Side Chains at the Interface of a Minibinder and an Rrf2 Regulator

The starting design is a 67-residue minibinder that lays two helices against a bacterial Rrf2 family transcriptional regulator. All structures here are predicted, and every verdict on binding is computed from them rather than measured.

Target sequence: MRRLSDGVEAALHCMLLLTGLDEGMVLPGKSLAEFHGVSESYLLKHMRALAARQLVEAAPGPRGGYRLARAPAEITLLDIVEAIDGSGPAFTCREIRRRAPGASTDPCAYKADCFIKTRMLSAEAVWRDALRRQSLADLVADGESMIGQTNRQAIAAFLKAEQR

Starting design: QEMTPADMIARKRELSDAQINMREQLAAQGGNDPQELRMIDFLMRAKQRLAARKWEAVKEARRRGKQ

Predicted complex (target, then binder):
């Protein structure tokens, strides 16, 4: 399996924070970046990628910000991974079998994917399916059960003060 | 959507209460948890931004009253 980029982690945390906004409100990009301890330019790169996949909405203008574009239950973890890292396969076949001893000169011998590529892509499909079955709403429920009330109250106070 | 002065007072109180509660939690856990220290600082900076917004609202109200 491939290593997920650090942008996926940042995107997951940012989207989870956006679930805490009051209906109709947005969180400024500066506030979002500050909360996660990252530069605004780094964060905005990922927010643009999420917006391109219609997972977040950007409100325009200097007093704008971000909010979710869909309900948390409608956003899968796979949606977020693919927005940041792309939806193409991690395993790339360089057709090494054509250079190996015993390689066929028959042009039709290599029409199907090689059996190594087939097994690697099958494993990747299982991994993608696992992420597809999990939603941002599942992360919200985890946060409600696992984050202590003092910390949740601090996050809520921040969001109410910063949202627009 | 602009906050009223009453909203700003309420938000400032909520941030201050959250800071107090975080400081109590920090003290109960030994006084040096980096994540709790970060949250306390973060709430302080949110209070500073709220105060700046209050000042801008006061300036805007004075401009409207002079027209």
């Amino acid at each position: 399996m491939r290593r997920l980029s650090d942008g996926v982690e940042a995107a997951l945390h940012c989207m989870l924070l956006l679930t805490g906004l009051d209906e109709g409100m947005v969180l400024p990009g500066k506030s979002l970046a500050e909360f996660h301890g990252v530069s605004e330019s780094y964060l905005l790169k990922h927010m643009r990628a999420l917006a391109a996949r219609q997972l977040v909405e950007a409100a325009p203008g200097p007093r704008g910000g971000y909010r979710l574009a869909r309900a948390p239950a409608e956003i899968t973890l796979l949606d977020i991974v693919e927005a940041i890292d792309g939806s193409g396969p991690a395993f790339t076949c360089r057709e090494i079998r054509r250079r190996a001893p015993g390689a066929s000169t028959d042009p039709c011998a290599y029409k199907a994917d090689c059996f190594i590529k087939t097994r690697m892509l099958s494993a990747e499909a299982v991994w993608r399916d696992a992420l597809r079955r999990q939603s941002l709403a599942d992360l919200v429920a985890d946060g409600e059960s696992m984050i202590g009330q003092t910390n949740r109250q601090a996050i809520a106070a921040f969001l109410k003060a910063e949202q627009r | 959507q602009e906050m009223t002065p009453a909203d700003m007072i309420a938000r400032k109180r909520e941030l201050s209460d959250a800071q107090i509660n975080m400081r109590e939690q920090l003290a109960a856990q030994g006084g040096n948890d980096p994540q709790e220290l970060r949250m306390i600082d973060f709430l302080m900076r949110a209070k500073q931004r709220l105060a700046a917004r209050k000042w801008e609202a006061v300036k805007e109200a004075r401009r409207r009253g002079k027209q």

The binder's first helix follows a helix near the target's C terminus. Binder Arg11 lies against target Lys160, Leu15 covers target Ala157 and Ala161, Ala18 meets target Ala154, and Met22 and Gln25 reach target Thr150 and Asn151. On the second helix, Met39, Phe42 and Leu43 cover a nonpolar patch formed by target Phe35, Ala154 and Phe158. Binder Arg45 and Arg49 both pair with target Glu34, and Arg49 also pairs with target Glu162. Each mutant is built from and compared with the incumbent, the best design so far.

The first mutant changes binder Gln1 to Asn and is predicted to bind far more weakly than the incumbent. Gln1 sits in a loop and only grazes target Met25, yet the mutant cannot be placed reliably on the target. So faint a contact does not explain the loss.

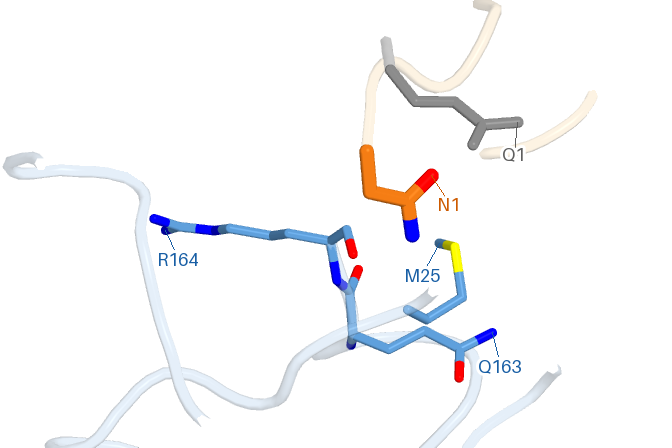
Gln1 to Asn, overlaid on the earlier pose, with the old side chain gray, the new one orange, and target Met25, Gln163 and Arg164 blue. Dashes in these pictures mark polar contacts in a single prediction; the text counts only contacts that most of the models share.

For Gln1 to Asn with Phe42 to Ile, the direction of predicted binding is steeply downward. Phe42 rests against target Glu34, Phe35 and Phe158, while the mutant has no dependable placement. Since Asn1 alone does similar damage, this says little about isoleucine.

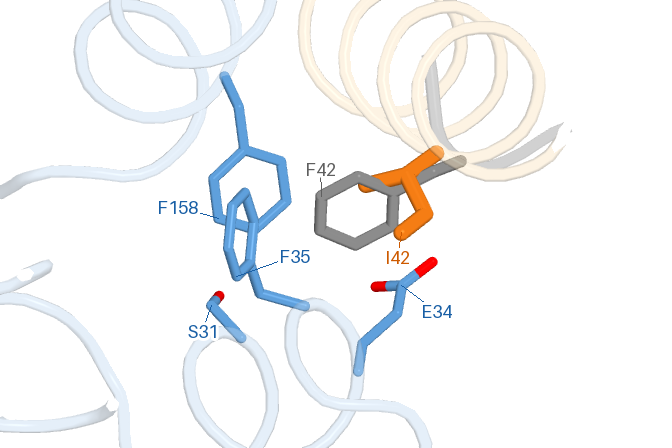
Phe42 to Ile beside target Glu34, Phe35 and Phe158.

In the mutant combining Gln1 to Asn with Lys66 to Leu, the modelled interaction is strengthened. Asn1 still grazes target Met25, and loop position 66 has no lasting target contact with either side chain. Elsewhere, binder Glu2 gains a salt bridge to target Arg63. Leu66 is all that separates this mutant from the first, but its contacts do not explain the reversal. Both substitutions enter the incumbent.

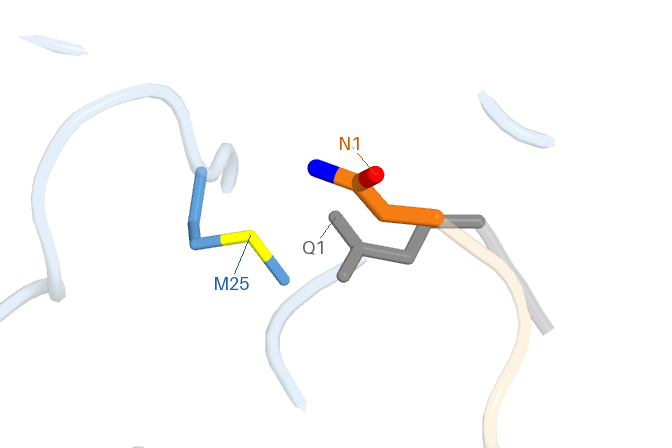
Gln1 to Asn beside target Met25.

With Asn21 to His and Phe42 to Tyr, the mutant is predicted to bind far more weakly than the incumbent. Position 21, on the first helix, brushes target Thr150 and Gln153 either way. Tyr42 keeps the contacts with target Glu34 and Phe35, reaches Phe158 and hydrogen bonds to the Glu34 backbone. However, the binder shifts, losing the Glu2 salt bridge and Arg11's contact with target Ala161. Accommodating the hydroxyl may cost more than its bond returns, though His21 could also contribute.

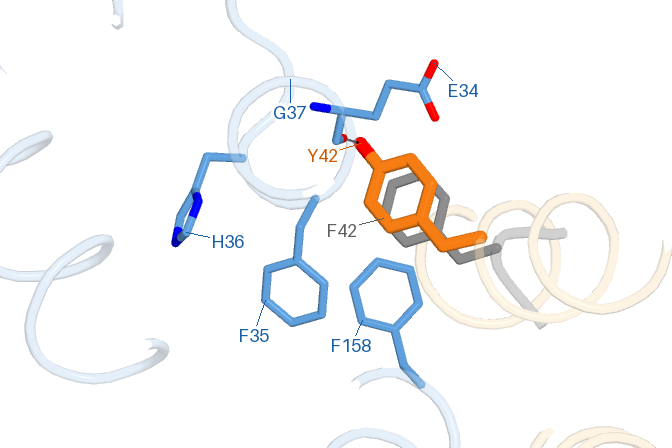
Phe42 to Tyr among target Glu34, Phe35, Gly37 and Phe158.

Arg11 to Lys with Glu14 to Lys sends predicted binding sharply downward. On the first helix, Arg11 leans on target Lys160 and Ala161, and Glu14 skims Ala157 and Lys160. The mutant finds no trustworthy position. Replacing an acid with a base near target Lys160 plausibly adds repulsion.

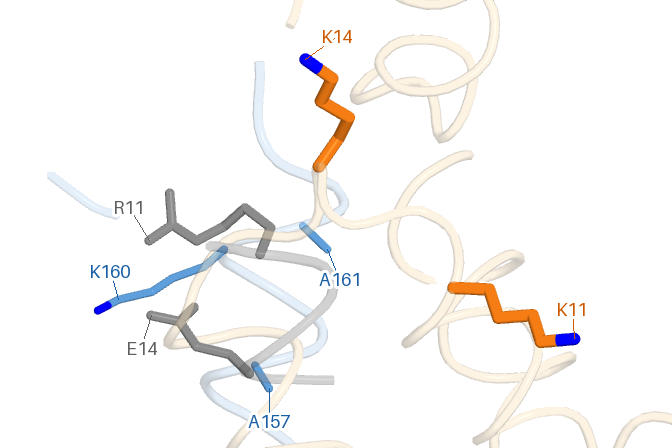
Arg11 to Lys and Glu14 to Lys, overlaid on the earlier pose, near target Ala157, Lys160 and Ala161.

In the mutant with Arg49 to Lys and Lys59 to Gln, the computed interaction is greatly weakened. Lys49 keeps the salt bridges to target Glu34 and Glu162 but loses arginine's close fit against Glu162, and binder Glu2's bridge also disappears. Position 59 makes no regular contact before or after. Charge alone may be insufficient at position 49, although the two substitutions are not separated.

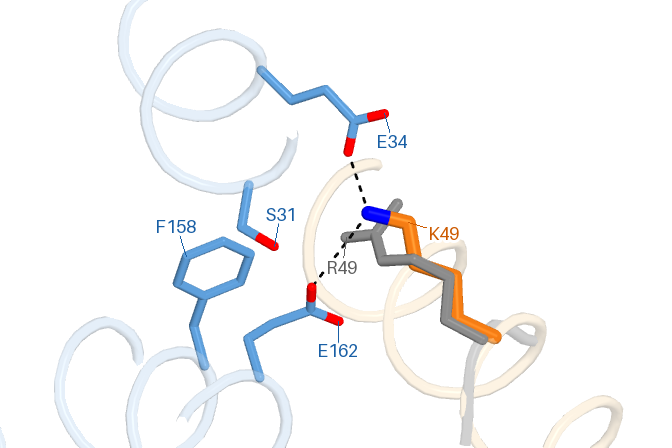
Arg49 to Lys with target Glu34, Phe158 and Glu162.

Glu2 to Tyr with Leu15 to Met gives a mutant expected to bind far more weakly than the incumbent. No reliable complex emerges. Tyrosine cannot form Glu2's salt bridge to target Arg63, and flexible methionine may cover target Ala157 and Ala161 less snugly than leucine.

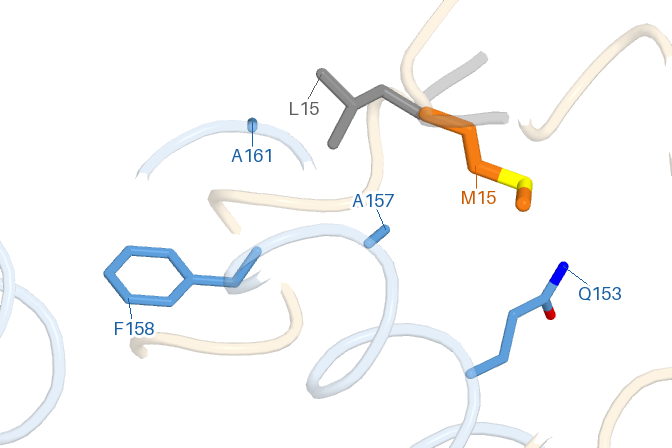
Leu15 to Met facing target Ala157, Phe158 and Ala161.

For Leu15 to Phe with Leu43 to Val, predicted binding falls steeply. Both leucines meet target alanines, Leu15 at Ala157 and Ala161 and Leu43 at Ala154, and the mutant's placement is uncertain. Alanines let helices approach closely, so a ring could crowd one spot while the shorter valine leaves a gap at the other.

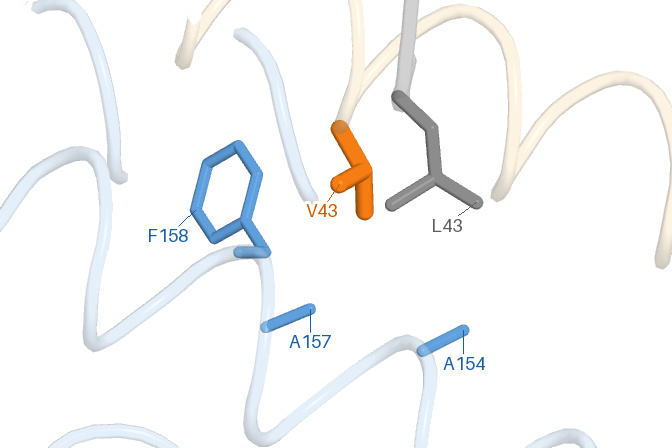
Leu43 to Val near target Ala154, Ala157 and Phe158.

In the mutant with Ala18 to Leu and Arg49 to Pro, the modelled interaction is much weakened. No convincing arrangement remains, and either change could be responsible. Leucine adds bulk where Ala18 meets target Ala154, while proline removes the bridges to target Glu34 and Glu162 and tends to break helices.

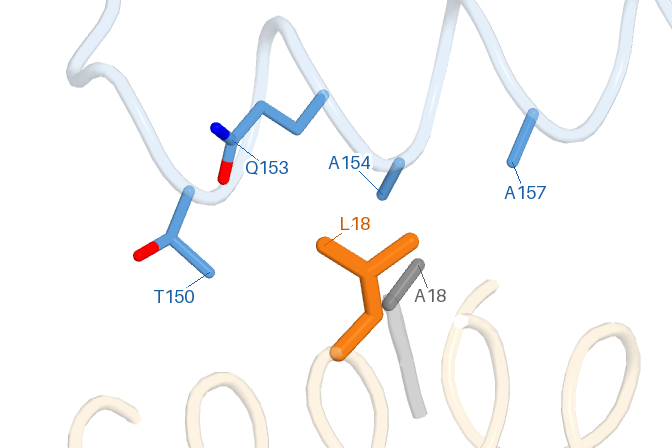
Ala18 to Leu opposite target Thr150, Gln153, Ala154 and Ala157.

With Arg45 to Lys alone, mutant and incumbent are predicted to bind about equally. Lysine preserves the salt bridge to target Glu34, although binder Arg11 loses touch with target Ala161. Either positive side chain seems to serve here, and the incumbent keeps Arg45.

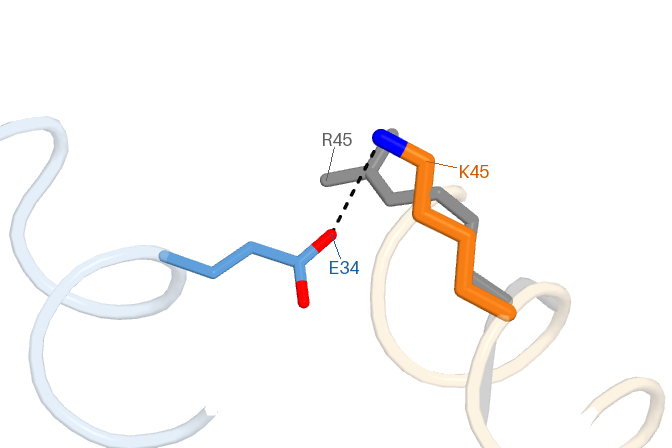
Arg45 to Lys beside target Glu34.

For Phe42 to Ile alone, the direction of predicted binding is steeply upward. In the incumbent, Phe42 lies against target Glu34 and Phe35. Ile42 instead nestles against Phe35 and Phe158, and binder Arg38 gains a hydrogen bond to the target's Glu34 backbone. A compact, branched side chain probably fits these two rings better than another ring does. Its earlier poor showing came with Asn1 and without Leu66, a background that already fared badly. Ile42 joins the incumbent.

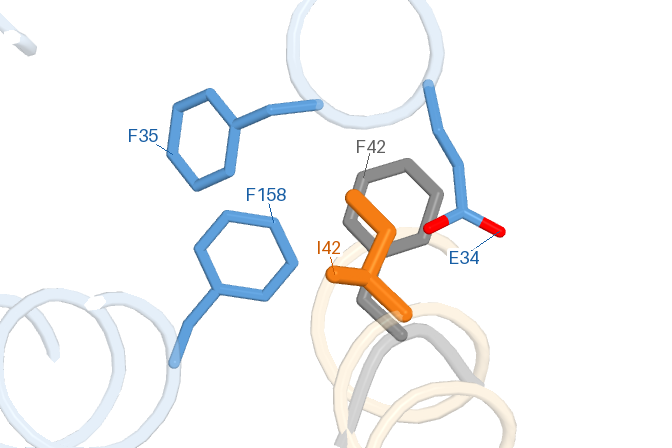
Phe42 to Ile with target Glu34, Phe35 and Phe158.

In the mutant with Glu14 to Gln and Asp17 to Gly, the computed interaction is greatly weakened. Glu14 only skims target Ala157 and Lys160, and Asp17 brushes target Gln153, yet the binder no longer settles reliably. Losing negative charge near Lys160 may matter, as may glycine's loosening of the first helix.

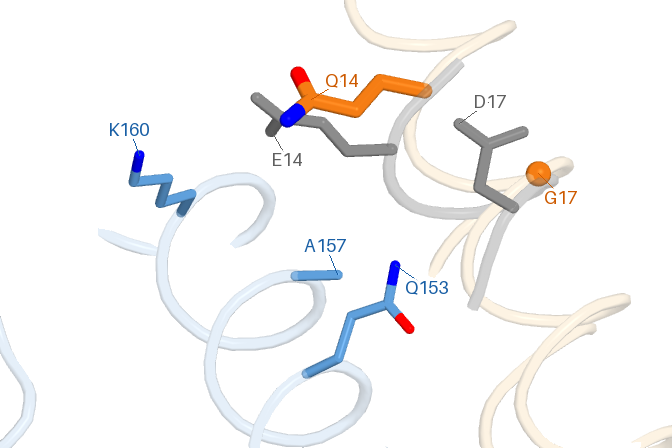
Glu14 to Gln and Asp17 to Gly, overlaid on the earlier pose, near target Gln153, Ala157 and Lys160.

The Arg49 to Tyr mutant is predicted to bind far more weakly than the incumbent. Tyrosine rests against target Glu162, but the salt bridges to Glu34 and Glu162 are gone. A new contact between binder Met39 and target Ile155 does not compensate. This lone substitution is the clearest evidence that the two acids favor a positive partner.

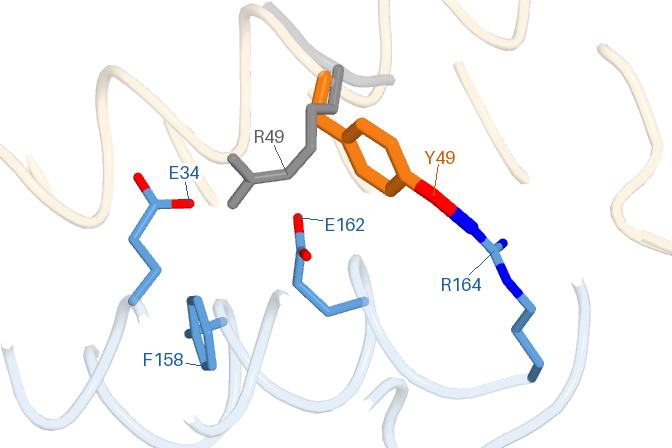
Arg49 to Tyr among target Glu34, Phe158, Glu162 and Arg164.

Arg11 to Met with Arg49 to Ala drives predicted binding far downward. The mutant has no well-defined seat on the target. Alanine cannot bridge target Glu34 and Glu162, which agrees with the tyrosine result, though altering Arg11's fit against target Lys160 and Ala161 may add to the loss.

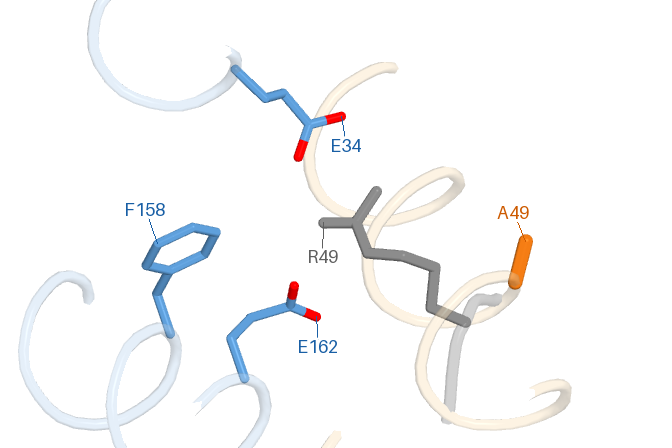
Arg49 to Ala, overlaid on the earlier pose, near target Glu34, Phe158 and Glu162.

In the mutant with Glu14 to Asp and Met22 to Glu, the modelled interaction is severely weakened. Its placement is again uncertain. Met22 covers target Thr150, Asn151 and Ala154, where burying a charge would probably be costly. Asp14 keeps the charge near target Lys160 but is shorter and less suited to a helix, so it may share the blame.

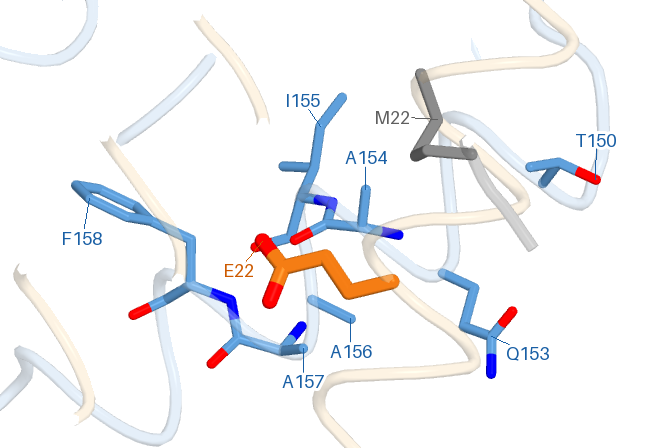
Met22 to Glu along target Thr150, Gln153 and Ala154.

With Ala18 to Gly and Ala46 to Pro, the mutant is expected to bind far more weakly than the incumbent. These alanines touch target Ala154 and Glu162 respectively, and no credible complex forms without them. Both replacements tend to destabilize helices, so the binder's own structure may suffer.

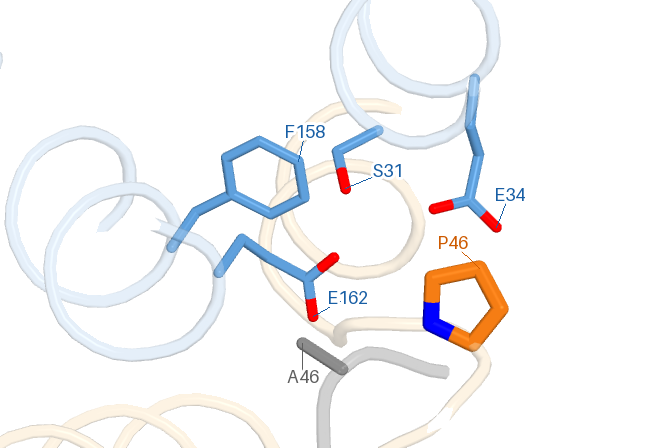
Ala46 to Pro near target Glu34, Phe158 and Glu162.

For Met8 to Tyr with Arg38 to Tyr, predicted binding moves upward. Position 8, on the first helix, has no persistent target contact either way. On the second, Arg38 hydrogen bonds to the backbone of target Glu34 and Phe35, whereas Tyr38 keeps the Glu34 bond and lies against Gly37. Binder Ile42 also gains contact with target Glu34, and Ala46 with target Phe158. A ring plausibly suits the backbone exposed at a glycine, but the gain belongs to the pair, and both are kept.

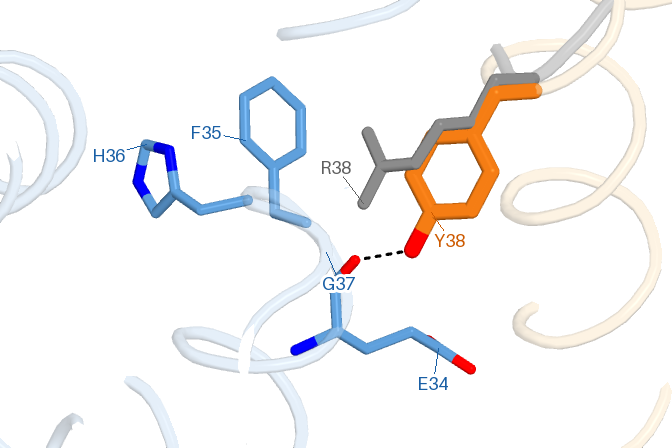
Arg38 to Tyr beside target Glu34, Phe35, His36 and Gly37.

This incumbent is the best design overall, carrying Gln1 to Asn, Met8 to Tyr, Arg38 to Tyr, Phe42 to Ile and Lys66 to Leu. Its interface is confidently modelled, and it is predicted to bind far better than the start.

Final design: NEMTPADYIARKRELSDAQINMREQLAAQGGNDPQELYMIDILMRAKQRLAARKWEAVKEARRRGLQ

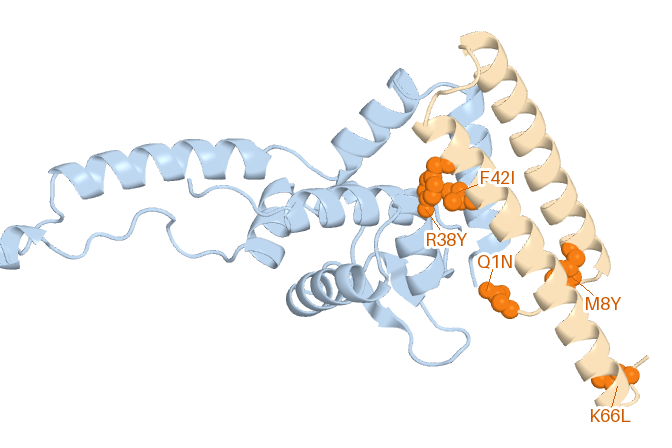
The whole final complex, with the target pale blue, the binder pale orange and the side chains that differ from the start as orange spheres.

Against this target, the predictions favor a close-fitting nonpolar core, with binder Ile42 on target Phe35 and Phe158, and binder Leu15, Ala18, Met22, Met39 and Leu43 around the target's alanine-rich helix face. Beside that core they favor arginine at binder position 49, spanning target Glu34 and Glu162, and either arginine or lysine at 45. Tyrosine at 38 appears to suit the edge by target Gly37, though it is seen only together with Tyr8.

The predictions argue most directly against removing the positive charge at position 49. Paired substitutions also caution against tyrosine at 42, charge at 22, extra bulk at 15 or 18, replacing Arg11 or the acids at 14 and 17, and putting glycine or proline within either helix.